# Fitting a nanobody to a helical TPR surface

How can a binder cover a strip of greasy side chains while also satisfying the polar groups scattered along it? That is the problem posed by this TPR repeat protein from Cryptosporidium, whose helices present leucines and isoleucines among lysines, an asparagine and a histidine. The structures and effects described here come from a prediction model, and no binding was measured.

Target sequence (possibly one domain of the protein): MPDKDKEIKVLKMQLDSNLSIAYLKLQDYPNAIHYANKALEYESNNLKALHHKCIALFELSEYKQCVECADIALKVEPNNVVFKKVRYNALLKQKQYISKSKKIVSCTI

Starting nanobody: QVQLQESGGGLVQAGGSLRLSCAASGRTSGINVMAWFRQTPGKEREFVAAIALILGETLYADSVKGRLTISRGNAKNTVSLQMNVLKPDDTAVYYCAAMSLSGPDDAVYWGQGTQVTVSS

Backbone model:
Amino acid sequence: MPDKDKEIKVLKMQLDSNLSIAYLKLQDYPNAIHYANKALEYESNNLKALHHKCIALFELSEYKQCVECADIALKVEPNNVVFKKVRYNALLKQKQYISKSKKIVSCTI
Amino acid sequence: QVQLQESGGGLVQAGGSLRLSCAASGRTSGINVMAWFRQTPGKEREFVAAIALILGETLYADSVKGRLTISRGNAKNTVSLQMNVLKPDDTAVYYCAAMSLSGPDDAVYWGQGTQVTVSS
Repeated sequence: MPDKDKEIKVLKMQLDSNLSIAYLKLQDYPNAIHYANKALEYESNNLKALHHKCIALFELSEYKQCVECADIALKVEPNNVVFKKVRYNALLKQKQYISKSKKIVSCTI
Repeated sequence: QVQLQESGGGLVQAGGSLRLSCAASGRTSGINVMAWFRQTPGKEREFVAAIALILGETLYADSVKGRLTISRGNAKNTVSLQMNVLKPDDTAVYYCAAMSLSGPDDAVYWGQGTQVTVSS
């Protein structure tokens, strides 16, 4: 009985993770994040779901959240080069975004 | 590579039923989920239903619960979508998808789509 409940939970997590990947391939980043988060409700340290979420957040220019997402994954695997790269690129974009925003505000005032 | 062949689309009056089928062929050994998505002109492709092939666990979009049923077909790596009480809003191209979660590869394969048209 308990083993069957664990199997169903894993299958539901796998379905949500597959939907996240499918929406990433469709470039529907809000839905990719939604289903990645549903998978993370089952297993908060799931590196595949965290990676899908990082990709989608980066493409939505949500760089702060992308860094936070990558940091969760790096607590699990500190030497994971994929998450190190994503984190670095998101921090770089965050710096560029802040610099752009200061220029735009300066020009309009 | 994986090839997907949809069938069963067509024209039906509102309140009617259709049954879509999809068969996966090729290198299918890693496929563990099959799903249906749909797309109307000018809109994003949206999830409809999915099934885990080994144990038969299903997931549905809220918009289709109770009307559409995904099931495994008679042949290996075949799924169907039974569509009941069809509405004009169900008019779309329906795409079959096959997915793998196992291993390091995130693979999603799409069919060419089958048109479903629901007339009022």

Numbering is sequential along each chain, with no antibody scheme. At the start, the nanobody's framework residues Phe37, Arg45, Phe47 and Trp110 together cover target Leu19, Ala22, Tyr23 and Leu26. CDR1 meets target Leu15 and Asn18, CDR2 lies near target Leu11 and Lys12, and CDR3 reaches target Ile21, Lys48 and His52.

All mutations are in the nanobody. Each trial is made from, and compared with, the best design so far, called the parent sequence.

## Trial 1

Q: What happens with leucine in place of Asn32, in CDR1?

A: The variant ranks lower and is dropped. Asn32 only brushes target Asn18, yet with leucine the model cannot place the nanobody confidently. So light a contact does not explain the loss.

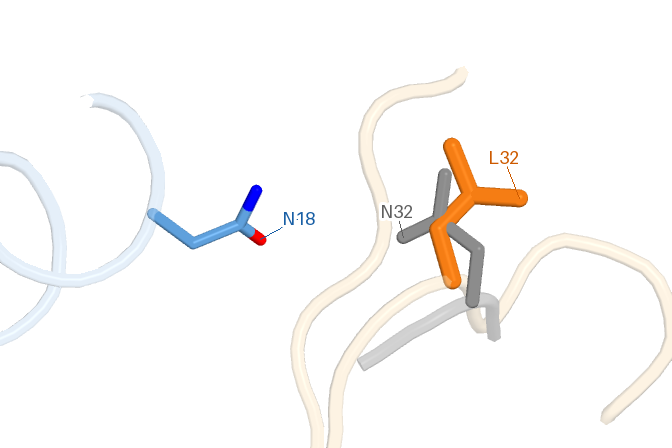
Leucine in place of Asn32 near target Asn18, with the old side chain gray, the new one orange and the target's residues blue. Each close-up shows one of several predicted models, with close polar atoms joined by dashes; the description keeps to bonds found in a majority of the models.

## Trial 2

Q: What does glutamate in place of Asp106 do in CDR3?

A: Predicted affinity increases, and Glu106 is carried forward. Aspartate touches target Ile21, forms a salt bridge with target Lys48 and hydrogen-bonds to target His52. Glutamate gives up the salt bridge, keeps the rest and also rests against the histidine. Its extra methylene may let it fit that ring better.

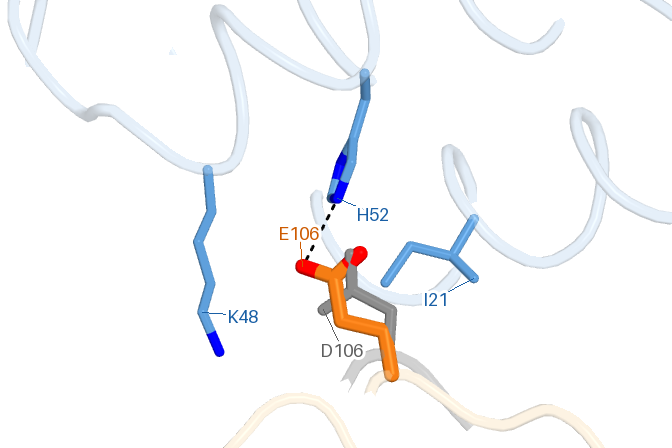
Glutamate in place of Asp106, with target Ile21, Lys48 and His52.

## Trial 3

Q: How does serine in place of Met99, in CDR3, fare?

A: It is predicted to be very damaging, and methionine stays. Met99 lies against target Asn18, while the serine variant has no dependable binding pose. Serine probably leaves empty the space that the longer chain fills.

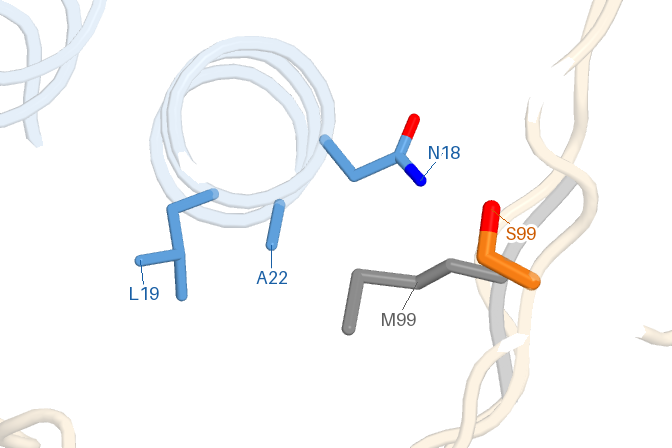
Serine in place of Met99, with target Asn18, Leu19 and Ala22.

## Trial 4

Q: What follows from isoleucine in place of Val33, in CDR1?

A: The design is predicted to bind more weakly and is set aside. Both residues touch target Leu15 and Asn18, so the contacts give no clear reason. The added carbon reaches no new partner.

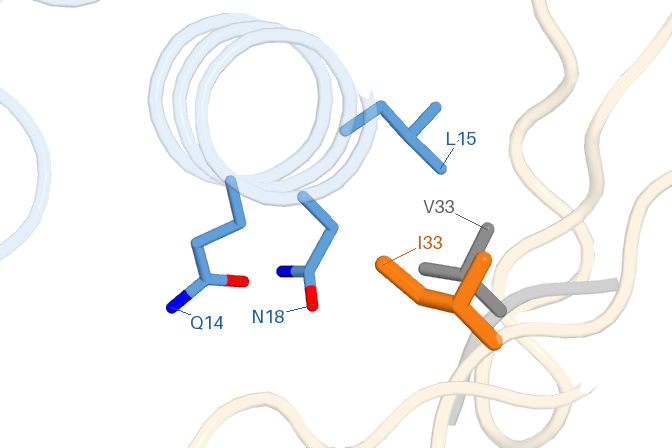
Isoleucine in place of Val33, with target Gln14, Leu15 and Asn18.

## Trial 5

Q: What is the effect of valine in place of Leu101, in CDR3?

A: The modelled interface improves, and Val101 joins the parent sequence. Like leucine, valine touches target Asn18 and hydrogen-bonds through its backbone to target Lys48, but it also meets target Ile21. The shorter side chain may let the loop settle closer to the helix.

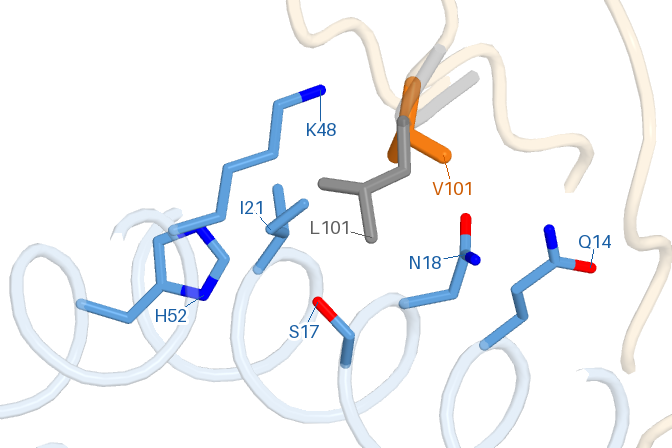
Valine in place of Leu101, with target Asn18, Ile21 and Lys48 among the residues drawn.

## Trial 6

Q: What comes of leucine in place of Glu57, in CDR2?

A: Predicted affinity decreases sharply, so the mutation is discarded. Glu57 lies along target Leu11, Lys12 and Leu15 and forms a salt bridge with the lysine. With leucine, no convincing pose emerges. The lost charge may matter in this parent sequence, or leucine's shape may fit poorly.

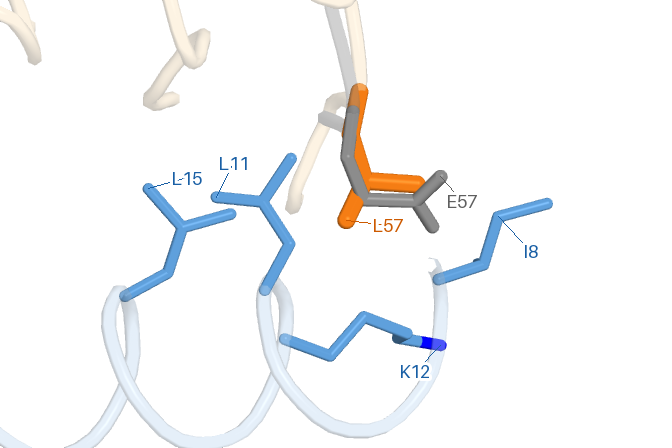
Leucine in place of Glu57, with target Ile8, Leu11, Lys12 and Leu15.

## Trial 7

Q: What about leucine in place of Val33, methionine in place of Leu55 in CDR2, and aspartate in place of Met99?

A: The combination ranks far lower and is dropped. In the parent sequence, Val33 touches target Leu15 and Asn18, Leu55 touches target Glu7 and Leu11, and Met99 touches target Asn18. The variant cannot be docked with confidence. Burying a charge at position 99 could be costly, but no single mutation can be blamed.

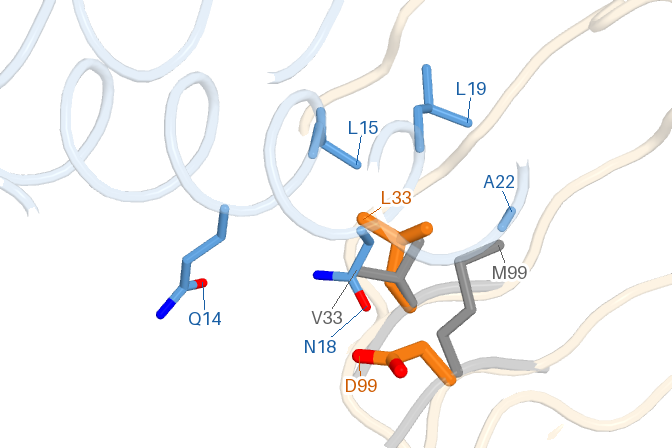
Aspartate in place of Met99 and leucine in place of Val33, laid onto the earlier pose near target Leu15 and Asn18.

## Trial 8

Q: How do serine in place of Ala52 (CDR2) and aspartate in place of Ala107 (CDR3) perform together?

A: The modelled interface deteriorates, and the pair is not kept. Ala52 grazes target Leu11 and Leu15, and serine grazes only Leu15. Neither residue at 107 makes lasting contact with the target. These small differences leave the result unexplained.

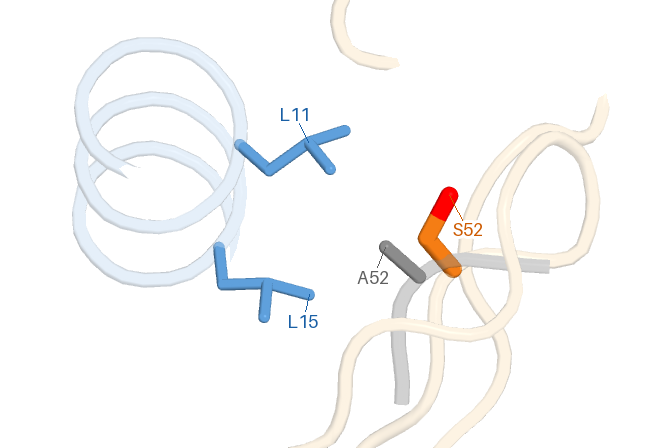
Serine in place of Ala52, with target Leu11 and Leu15.

## Trial 9

Q: What does tryptophan in place of Met99 do?

A: This variant is predicted to bind far more weakly, and Met99 remains. Where methionine meets target Asn18, tryptophan leaves the whole pose uncertain. Since both a smaller and a larger residue do badly, the space seems to suit a slender, flexible chain.

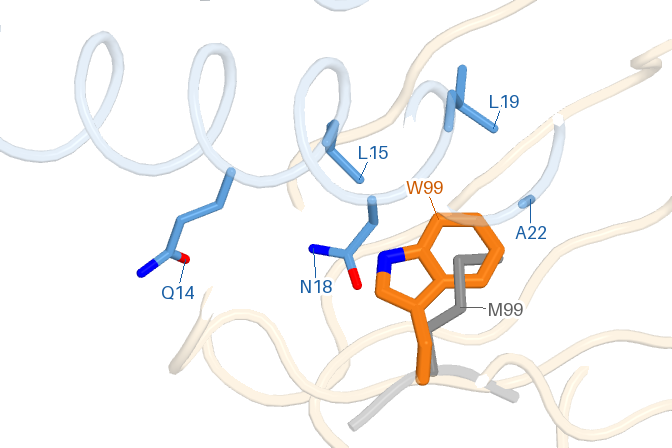
Tryptophan in place of Met99, laid onto the earlier pose near target Leu15, Asn18, Leu19 and Ala22.

## Trial 10

Q: What results from leucine in place of Glu57, serine in place of Met99 and glutamine in place of Val101?

A: Predicted affinity decreases steeply, and the parent sequence stands. No reliable pose replaces the old contacts, which run from target Lys12 through Asn18 to Lys48. The first two mutations are each predicted to be very damaging alone, so this says little about glutamine.

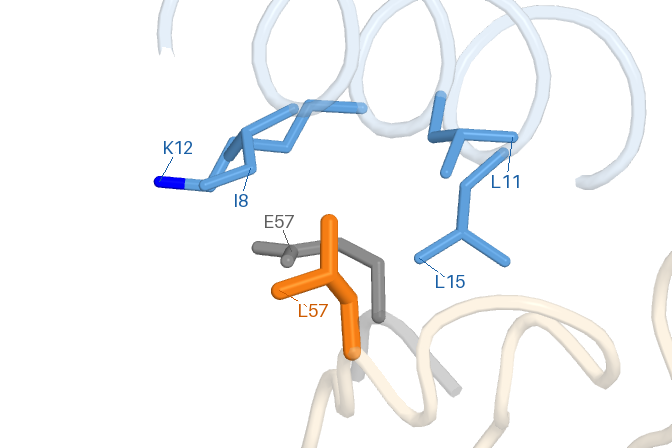
Leucine in place of Glu57, with target Ile8, Leu11, Lys12 and Leu15.

## Trial 11

Q: How does the design respond to histidine in place of Asn32?

A: It ranks far lower, and asparagine stays. Asn32 skims target Gln14 and Asn18, whereas histidine makes no persistent contact, and nanobody Glu57 loses touch with target Leu15. Given the leucine result too, asparagine may help shape CDR1 in a way that bulkier residues cannot.

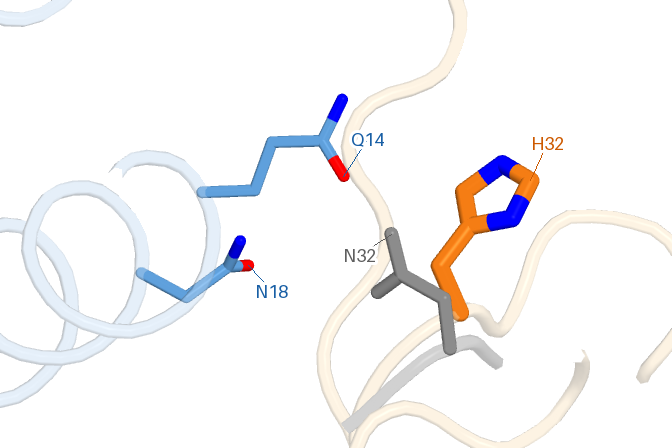
Histidine in place of Asn32, with target Gln14 and Asn18.

## Trial 12

Q: What happens with asparagine in place of Val33, serine in place of Ala52 and glycine in place of Leu55?

A: The design is predicted to bind more tightly, and all three mutations are carried forward. Asn33 keeps valine's contacts with target Leu15 and Asn18 and adds a hydrogen bond to Asn18, which valine's side chain cannot make. Ser52, like alanine, grazes target Leu11 and Leu15. Gly55 gives up leucine's contact with target Glu7 and only skims Leu11.

Elsewhere, nanobody Glu57 gains target Ile8 but loses Leu15 and its salt bridge to Lys12. Nanobody Leu59 gains target Leu19, and Val101 loses its backbone bond to target Lys48. The new hydrogen bond is a plausible benefit, but the trial does not isolate it.

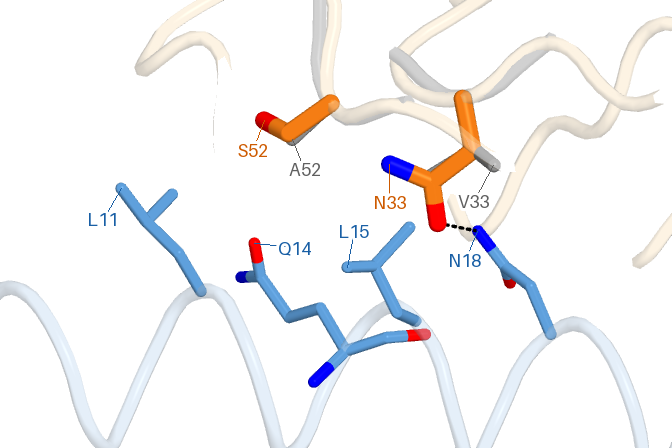
Asparagine in place of Val33 and serine in place of Ala52, with target Leu11, Gln14, Leu15 and Asn18.

## Trial 13

Q: What is the effect of lysine in place of Ile51 (CDR2) with valine in place of Glu106?

A: The pair is predicted to be tolerated, with no real gain, and is not adopted. Either residue at 51 just brushes target Leu15. Val106 keeps glutamate's contact with target Ile21 but loses His52. Nanobody Val101 also leaves target Asn18, and Gly103 loses its backbone bond to target Lys48. The histidine bond thus appears dispensable in this combination.

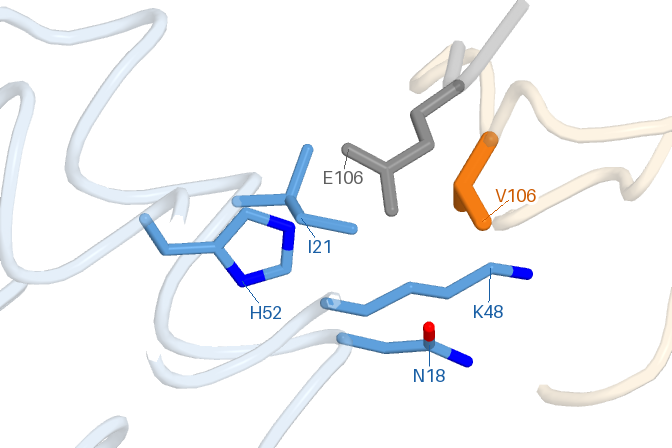
Valine in place of Glu106, with target Asn18, Ile21, Lys48 and His52.

## Trial 14

Q: How do phenylalanine in place of Gly55 and threonine in place of Val108 (CDR3) fare?

A: The modelled interface deteriorates greatly, and neither is kept. Phe55 sits more firmly on target Leu11 than glycine does. Val108 touches target Ile21, Ala22 and Lys25, but threonine holds only Ala22, perhaps because a hydroxyl suits this greasy patch poorly. Nanobody Asn33 loses its hydrogen bond to target Asn18, Val101 leaves that residue, and the backbone bond to target Lys48 passes from Gly103 to Val101. Either mutation could be responsible.

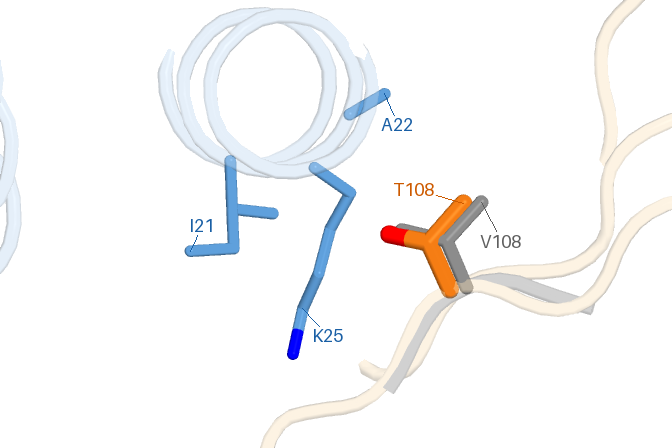
Threonine in place of Val108, with target Ile21, Ala22 and Lys25.

## Trial 15

Q: What follows from phenylalanine in place of Ser29 (CDR1) and isoleucine in place of Glu57?

A: The pair is predicted to be advantageous and enters the parent sequence. Position 29 has no lasting target contact before or after. Glu57, by now without its salt bridge, touches target Ile8 and Leu11, and isoleucine adds Lys12. Nanobody Leu59 leaves target Leu19, and Val101 leaves target Asn18 while taking over Gly103's backbone bond to target Lys48.

Isoleucine plausibly suits these hydrocarbon surroundings, though Phe29 may contribute. The contrast with leucine in trial 6 could reflect side-chain shape or the changed parent sequence.

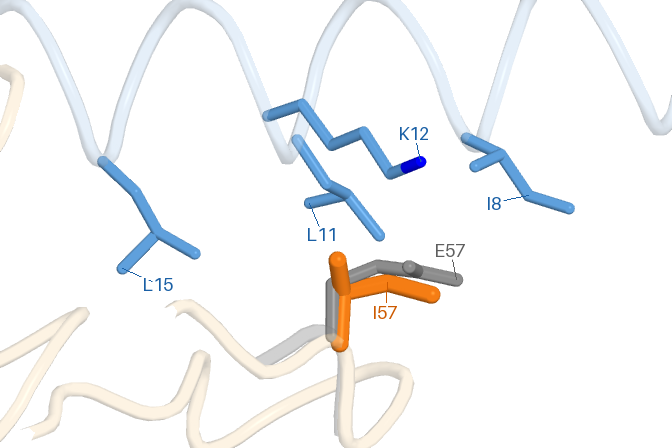
Isoleucine in place of Glu57, with target Ile8, Leu11, Lys12 and Leu15.

## Trial 16

Q: What does threonine in place of Ser102 do in CDR3?

A: Predicted affinity is essentially unchanged, and serine stays. Both residues only graze target Lys48, so the extra methyl seems to have little to do. Nanobody Ile57 gains a contact with target Leu15, to no evident benefit.

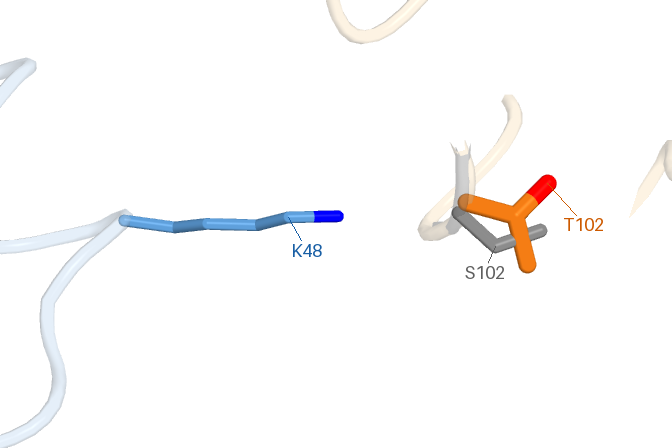
Threonine in place of Ser102, with target Lys48.

## Trial 17

Q: What comes of tyrosine in place of Asn33, leucine in place of Ser52 and leucine in place of Glu106?

A: The variant is predicted to bind much more weakly and is discarded. Tyr33 retains the contact with target Leu15 and the hydrogen bond to Asn18, and Leu52 presses on target Leu11, which serine only grazes. Leu106 trades target His52 for Asn18, Ile21 and a backbone bond to Lys25.

Although nanobody Leu59 gains target Leu15, Phe37 loses target Leu19 and Leu26, and Met99 loses target Asn18. The added bulk may lever the nanobody away from its central contacts.

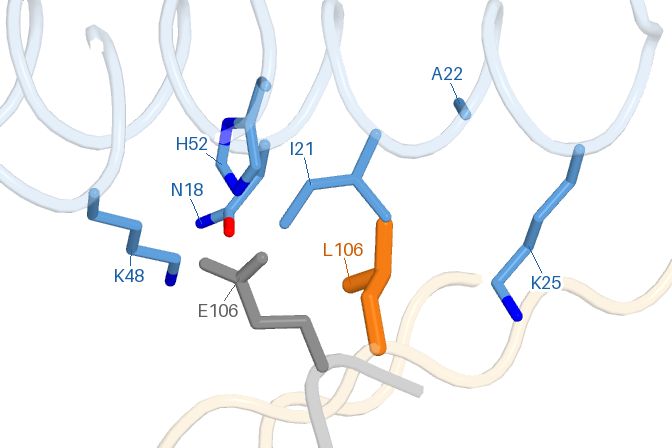
Leucine in place of Glu106, with target Asn18, Ile21, Lys25 and His52 among the residues drawn.

## Trial 18

Q: What about alanine in place of Gly55, threonine in place of Leu59 (CDR2) and methionine in place of Gly103 (CDR3)?

A: Predicted affinity decreases, and the parent sequence stands. Ala55, like glycine, skims target Leu11. Leu59 brushes target Leu15, Asp16, Leu19 and Lys38, while threonine settles on Leu15. Met103 leans on target Lys48, which glycine only grazes, but nanobody Ser100 loses its backbone bond to target Asn18. Replacing glycines may restrict the loops, though the cause is not isolated.

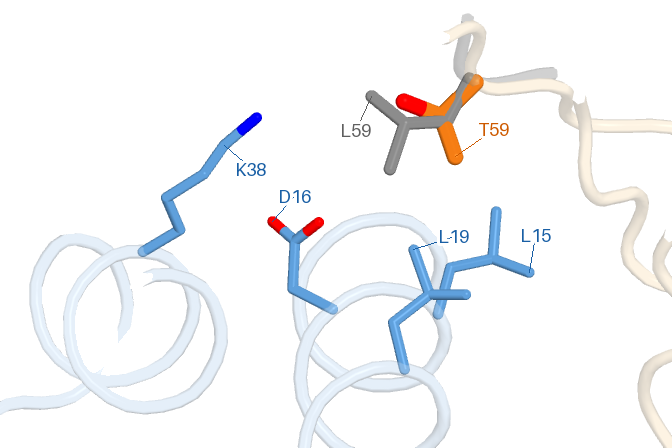
Threonine in place of Leu59, with target Leu15, Asp16, Leu19 and Lys38.

## What this target wants from a binder

The best design comes from trial 15 and ranks far higher than the start, with a confidently modelled interface. It carries Phe29, Asn33, Ser52, Gly55, Ile57, Val101 and Glu106.

Final nanobody: QVQLQESGGGLVQAGGSLRLSCAASGRTFGINNMAWFRQTPGKEREFVAAISLIGGITLYADSVKGRLTISRGNAKNTVSLQMNVLKPDDTAVYYCAAMSVSGPDEAVYWGQGTQVTVSS

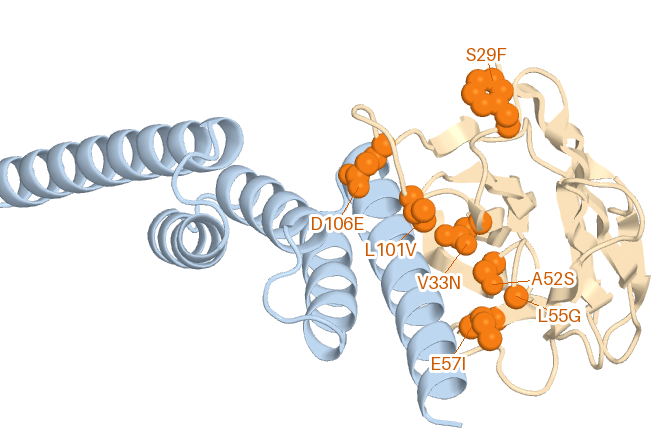
The final complex, with the target pale blue, the nanobody pale orange and the side chains that differ from the start as orange spheres.

The predictions favor hydrophobic cover for the target's greasy strip. Nanobody Phe37, Phe47, Trp110 and the stem of Arg45, none of them varied, together cover target Leu19, Tyr23 and Leu26. Val108 covers target Ile21 and Ala22, and Ile57 covers target Ile8, Leu11 and Lys12.

Around target Asn18, they favor slender Met99 and hydrogen bonds from Asn33 and the Ser100 backbone. Compact Val101 touches target Gln14 and bonds through its backbone to target Lys48. Glutamate is preferred to aspartate at 106, beside target His52, although valine is tolerated there in one combination. Nanobody Glu44 remains close to the like-charged target Asp28, an untested possible weakness.

The predictions argue against replacing Met99 or Asn32, against isoleucine at 33 and against leucine at 57 in the setting tried. Less certainly, they disfavor bulk at 52 and 55 and a polar residue at 108. Above all, they favor keeping the central contacts intact, since new contacts elsewhere do not reliably make up for their loss.